The surface our binder covers is made of two helices and the strand at the start of the target chain, and it mixes hydrophobic side chains with glutamates. It belongs to a Txe/YoeB family addiction module toxin from Porphyromonas.

Here is the target: MFQILFSQRAESDYDFITKNWSQASVRKVIKLLTEIEQDPRVGTGKPEQLKHYKDKEIWSRRIDKKNRLIYSIDNDEVLVILISMIGHYADK

And here is our starting nanobody: QVQLQESGGGLVQAGGSLRLSCTTSGFNVRGRVMSWFRQAPGEEREFVGAIFWLIGLTDYADSVKGRFTISRDNAKNTFYLQMNSLKTEDTAVYYCAAGKFSLQRYRQRELYDYWGQGTQVTVSS

Folding the sequences together gives this model.
């Protein structure tokens, strides 16, 4: 299983989600996190690789029409870092 | 340096209540699961309950569900175990612990990297 860490942005996004979104949406996020812990490349939300840099992969999962869970996979460390959950990933 | 310190243990009569506290320092609790375990003499350390600090999700062992409640105070970096309707079977040393974020393994002792020293709870008949 992969270790999951929250970036500061992901912590802030999750706090906002728990306070302002429906319980069904919160359960969706928790389900995605459970799936990522078991296998970060397989599961619901249309897992999609956005980038591959050397030893890191950037992936996306759909939460809803407007929002994506964005995360990085580090195979050497067996580690996932959650990057953001609100909006779409902007690579700038 | 990482520290977890339990307090609030003691002797209480069956049917009574007791509140344990666990004060934390030296690490970021927000990305962690925080738990209570207990150990009676001659037994293995067993899961009592957990709270996911950031998300507030809680879960409990069947033996204590409905009687025990976990809460947290972000301002004090402290979380609590409220124990109600205590039974003699609840007599044990109670430990707080901090583990990696895991929604599938939080009941497993091996997930937890940091442990307190323990506080004795004794429930008399």
């Amino acid at each position: 299983m992969f270790q999951i860490l929250f970036s500061q942005r992901a912590e802030s996004d999750y706090d906002f989600i728990t306070k302002n979104w429906s319980q069904a949406s919160v359960r969706k996020v928790i389900k995605l996190l459970t799936e990522i812990e078991q296998d970060p490349r397989v599961g619901t939300g249309k897992p999609e690789q956005l980038k591959h840099y050397k030893d890191k992969e950037i992936w996306s999962r759909r939460i809803d029409k407007k929002n994506r869970l964005i995360y990085s996979i580090d195979n050497d460390e067996v580690l996932v870092i959650l990057i953001s959950m609100i909006g779409h990933y902007a690579d700038k | 340096q990482v520290q977890l310190q339990e307090s609030g243990g003691g002797l209480v009569q069956a049917g009574g209540s007791l509140r344990l506290s666990c004060t934390t320092s030296g690490f970021n609790v927000r990305g962690r699961v925080m738990s209570w375990f207990r150990q009676a003499p001659g037994e293995e350390r067993e899961f009592v309950g957990a709270i996911f600090w950031l998300i507030g999700l809680t879960d409990y062992a069947d033996s204590v569900k409905g009687r025990f409640t976990i809460s947290r105070d972000n301002a004090k970096n402290t979380f609590y175990l409220q124990m109600n309707s205590l039974k003699t079977e609840d007599t044990a040393v109670y430990y707080c612990a901090a583990g990696k974020f895991s929604l599938q393994r939080y009941r497993q002792r091996e997930l937890y990297d940091y442990w307190g020293q323990g506080t004795q709870v004794t429930v008399s008949s």

Every structure and every effect on binding that I describe is computed, not measured. Numbering runs sequentially along each chain, with no antibody scheme.

At the start, all three binder loops take part. In CDR1, R30 forms a salt bridge with target E11. In CDR2, L54 and I55 between them cover target F6, E11 and Y14. In CDR3, positions 100 to 105 reach from the target's first residues across to its L33, T34 and E37. We compare each design with the best one so far, the current lead.

We begin in CDR3 with K to R at position 100, and predicted binding is essentially unchanged. The lysine rests against target Q3 on the strand. Arginine does the same and adds a hydrogen bond to it, apparently for little net gain, so we keep the lysine.

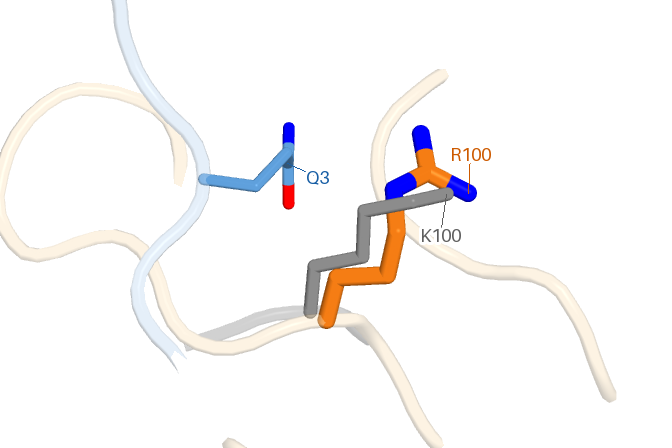
K to R at position 100 beside target Q3, with the old side chain gray, the new one orange and target residues blue. The close-ups each come from a single predicted structure, whose polar contacts are dashed; only those that persist from model to model count as bonds in the text.

Next comes G to Q at position 31, in CDR1, and this design is predicted to bind more tightly. Glycine has no lasting contact with the target. Glutamine lies against target F6 and hydrogen bonds to its backbone and to target E11, while the backbone of binder I55 gains a bond to target Y14. An idle position now reaches polar partners, which probably explains the gain. This becomes the current lead.

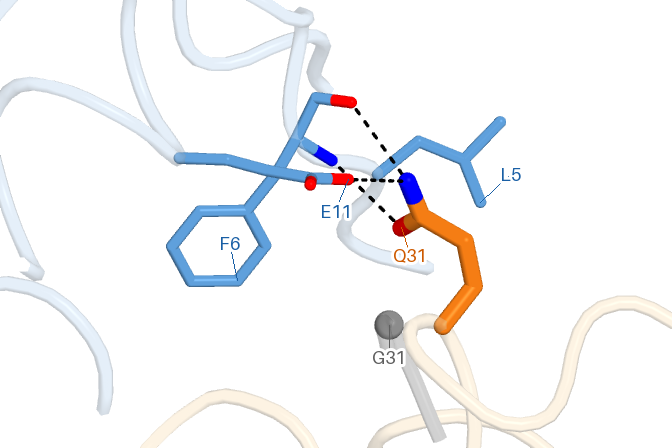
G to Q at position 31, with target L5, F6 and E11.

In CDR2, I to F at position 55 is expected to reduce affinity. Isoleucine touches target Y14 and makes that backbone hydrogen bond. Phenylalanine spreads over target F6, Y14, I30 and L33, but without the bond. The ring may seat the loop less well even though it touches more, and I55 stays.

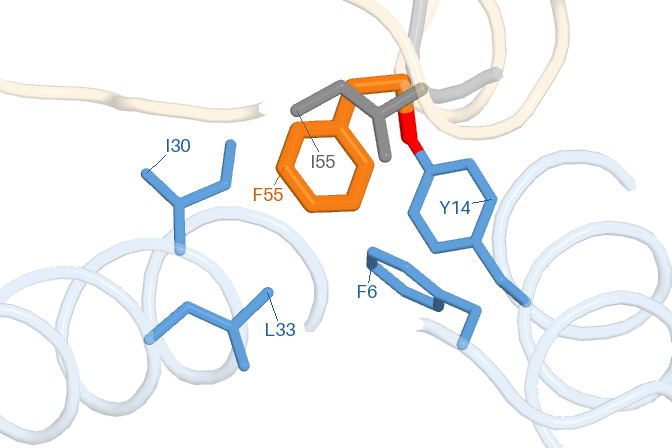
I to F at position 55, with target F6, Y14, I30 and L33.

With Q to Y at position 31, the nanobody is predicted to bind much more weakly. Glutamine's hydrogen bonds to target F6 and E11 are given up, and the tyrosine cannot be placed with any certainty. It may be too bulky, but we have no reliable contacts to confirm that.

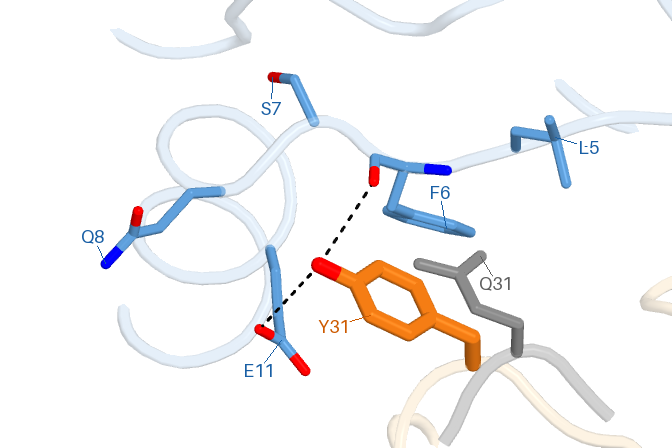
Q to Y at position 31, with target L5, F6, S7, Q8 and E11.

Back in CDR3, S to T at position 102 is expected to hurt a great deal. Both side chains hydrogen bond to target E37, but nearby binder Q104 loses its packing against target T34 and E37. My inference is that the extra methyl group disturbs how the loop lies on the helix.

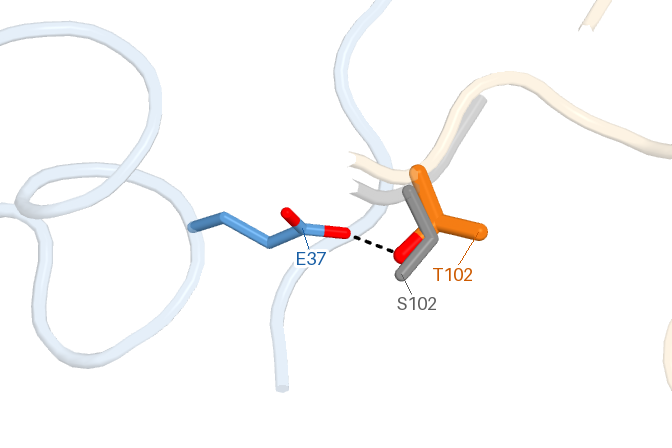
S to T at position 102, with target E37.

One residue along, L to N at position 103 gives a design predicted to bind more weakly. Leucine sits against target L33 and T34. Asparagine keeps the backbone bond to target E37 but trades that packing for hydrogen bonds to target T34 and the backbone of target I30. Contacts in the other loops rearrange too. The new polar bonds seem a poor substitute for a well-fitted hydrophobic side chain.

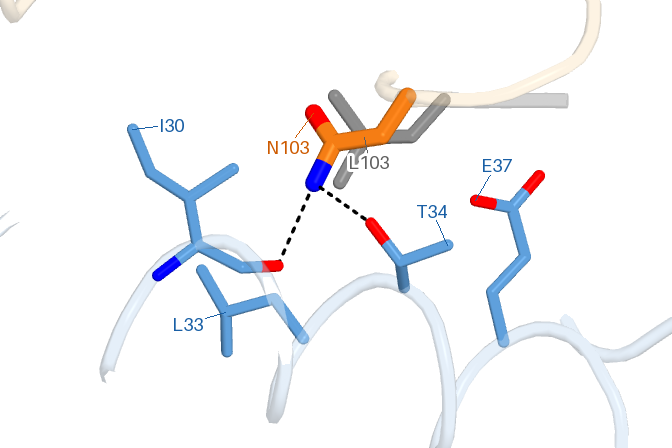
L to N at position 103, with target I30, L33, T34 and E37.

What about L to I at position 103? This mutation is expected to reduce affinity. Isoleucine keeps the packing on target L33 and T34 and the backbone bond to target E37, so the contacts do not explain the loss. Perhaps leucine's shape matters as well as its hydrophobicity.

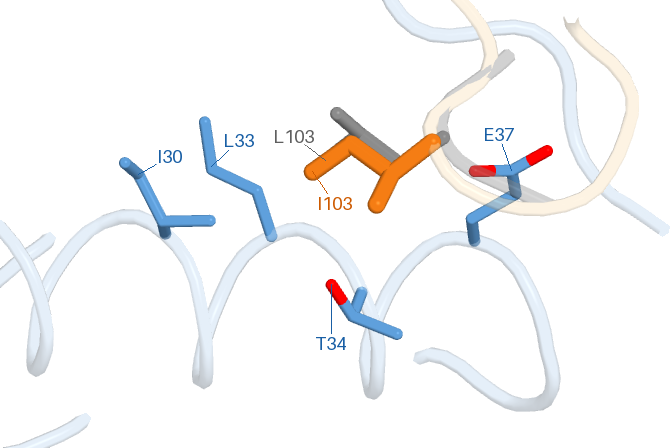
L to I at position 103, with target I30, L33, T34 and E37.

The design with S to D at position 102 is predicted to bind far more weakly. Where serine offers target E37 a hydrogen bond, aspartate brings one negative charge close to another. Binder L103 and Q104 find new contacts with that glutamate, but repulsion probably outweighs them. We keep the serine.

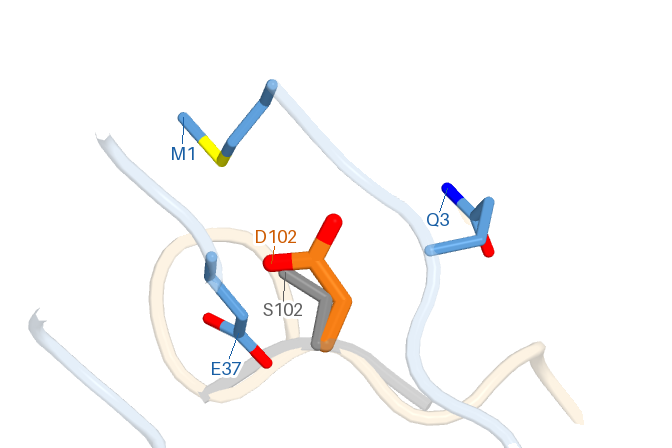
S to D at position 102, with target M1, Q3 and E37.

In CDR1, Q to R at position 31 is expected to reduce affinity sharply. You might picture arginine pairing with target E11, but in the model it only grazes target F6. Glutamine's hydrogen bonds are gone, as is the bond from binder I55 to target Y14. An opposite charge nearby seems of little use unless the side chain can meet it.

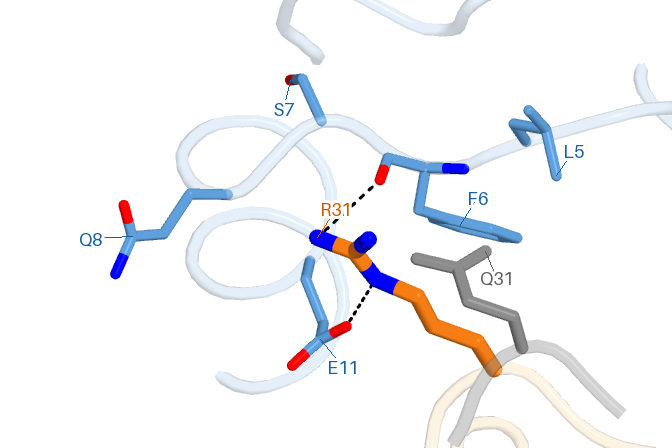
Q to R at position 31, with target L5, F6, S7, Q8 and E11.

Now take I to V at position 55, which is expected to hurt. Valine still touches target Y14 but lacks the backbone bond to it, and binder R30 loses a salt bridge that the current lead makes with target D15. With phenylalanine also predicted to be weaker, isoleucine looks like the size that fits.

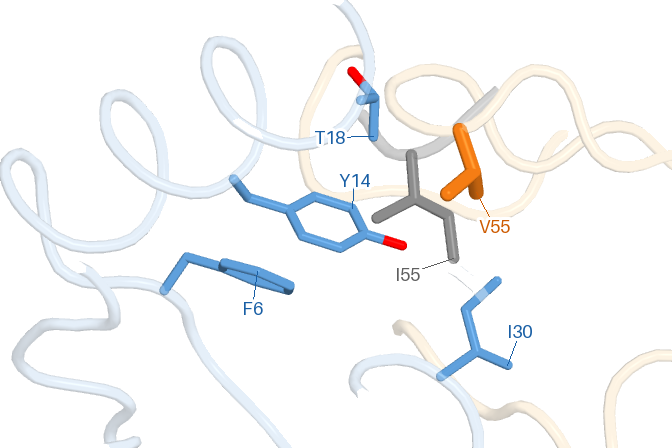
I to V at position 55, with target F6, Y14, T18 and I30.

Next door, L to V at position 54 is expected to enhance affinity. Both residues lie against target F6 and E11. Binder Q31 gains contact with target L5 but loses its bond to target E11, and the links from binder R30 to target D15 and from the binder I55 backbone to target Y14 also go. These contacts offer no clear explanation, though a smaller side chain may let the loops settle more comfortably. V54 joins Q31 in the current lead.

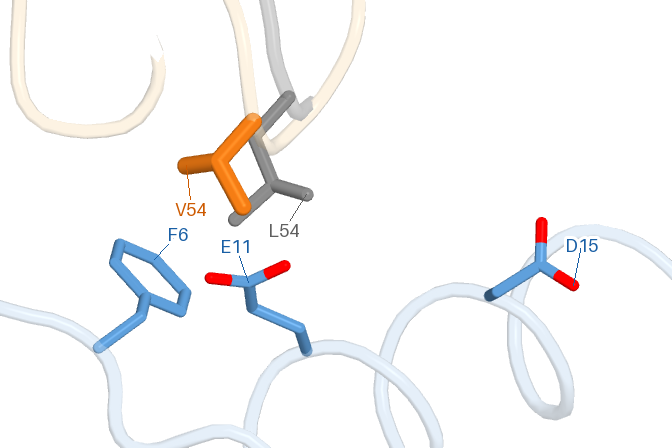
L to V at position 54, with target F6, E11 and D15.

On this background we revisit I to F at position 55, and the design is predicted to bind much more weakly. Isoleucine now touches target F6 and Y14, and the ring again extends to target I30 and L33. CDR1 gains contacts with target E11, but binder V54 loses touch with it, and binder Q104 loses a hydrogen bond to target Q38. The ring plausibly makes room at the expense of the wider fit.

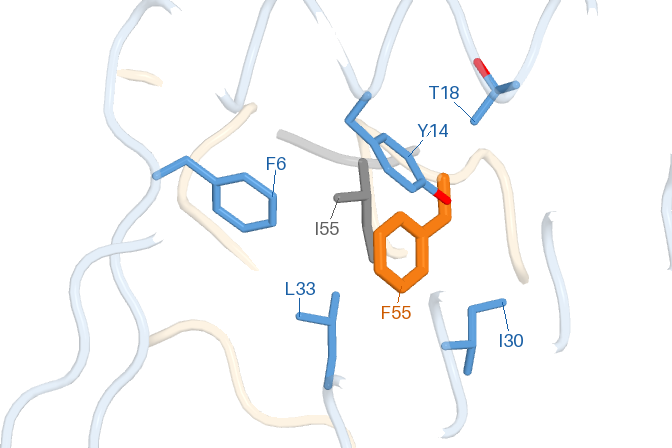
I to F at position 55 in the V54 background, with target F6, Y14, T18, I30 and L33.

Turning to CDR3, Q to L at position 104 is expected to help. Glutamine rests on target T34 and E37, with hydrogen bonds to the T34 backbone and to target Q38. Leucine gives up those bonds, lies against target M1, T34, E37 and Q38, and bonds to E37 through its own backbone. Polar residues have nonpolar carbons too, and leucine probably covers them well. We carry L104 into the current lead.

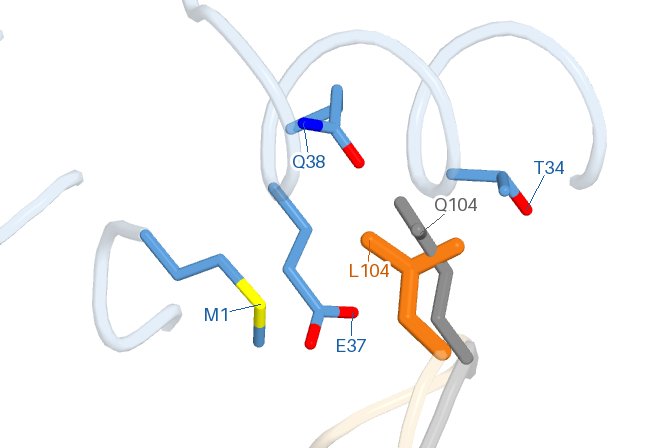
Q to L at position 104, with target M1, T34, E37 and Q38.

With F to L at position 101, the design is predicted to bind more weakly. Phenylalanine spans target I4 and F6 on the strand, whereas leucine reaches only F6. Binder I55 regains its backbone bond to target Y14, but that apparently does not make up for the ring's broader coverage.

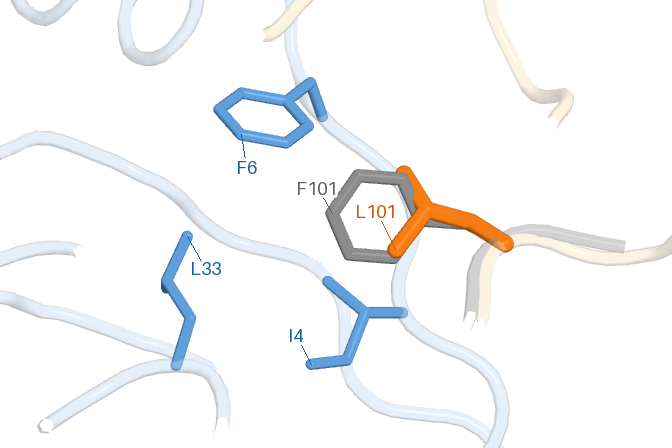
F to L at position 101, with target I4, F6 and L33.

The mutation Q to M at position 31 is expected to reduce affinity. Glutamine touches target L5 and bonds to the target F6 backbone. Methionine instead lies against target F6, E11 and Y14, and the binder shifts. CDR1 finds hydrogen bonds to target D15 and T18, but binder R30 loses its salt bridge with target E11, and binder V54 leaves target F6 and E11. This suggests that glutamine's bond to the strand helps hold the binder in register.

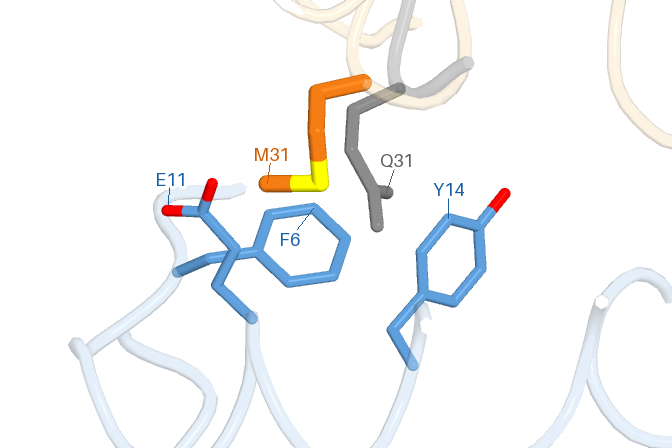
Q to M at position 31, with the old binder laid onto the new pose beside target F6, E11 and Y14.

In CDR2, V to Y at position 54 is expected to hurt considerably. Valine sits on target F6 and E11, while tyrosine turns to target Y14. Binder Q31 loses target L5 and binder I55 loses target F6, although binder R105 gains a salt bridge with target E37. The ring is probably too large for valine's place, and V54 stays.

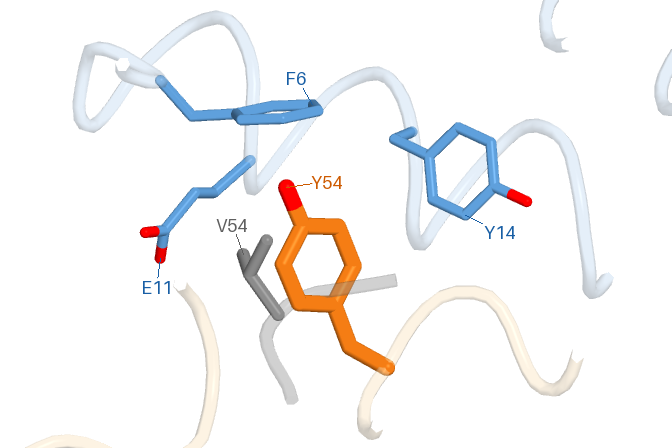
V to Y at position 54, with target F6, E11 and Y14.

The best design of the series therefore carries G to Q at position 31, L to V at position 54 and Q to L at position 104. It is predicted to bind far more tightly than the start, and its interface is modelled with confidence.

Here is its sequence: QVQLQESGGGLVQAGGSLRLSCTTSGFNVRQRVMSWFRQAPGEEREFVGAIFWVIGLTDYADSVKGRFTISRDNAKNTFYLQMNSLKTEDTAVYYCAAGKFSLLRYRQRELYDYWGQGTQVTVSS

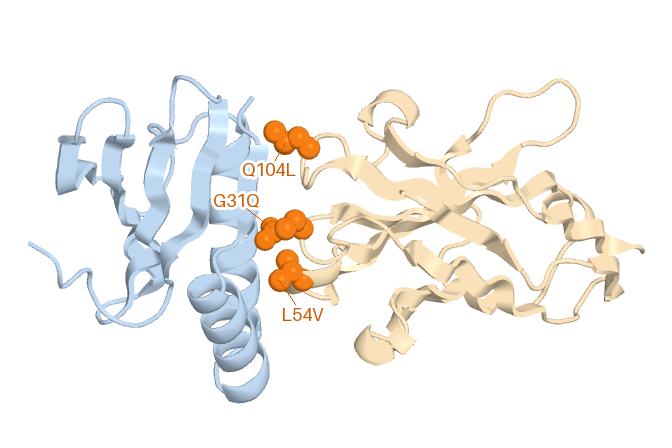
The whole final complex, with the target pale blue, the binder pale orange and the side chains that differ from the start as orange spheres.

So what does this target want from a binder? Around the target's strand and its E11 and Y14, the predictions favor glutamine at binder position 31, bonded to the strand's backbone, with a compact valine at 54, isoleucine at 55 and an aromatic phenylalanine at 101. Binder R30 supplies the salt bridge to target E11, though no design tests it. Along the target helix from L33 to Q38, they favor a small serine at binder position 102 and leucines at 103 and 104, which cover the helix while the serine side chain and the loop's backbone hydrogen bond to target E37.

The predictions argue against aromatic rings at binder positions 54 and 55, against tyrosine, arginine or methionine at 31, and against a branched or negatively charged residue at 102. They also disfavor trimming 55 or 101, or changing the shape or polarity of 103. On this surface, they favor side chains that fit together with their neighbours over those that simply touch more of the target.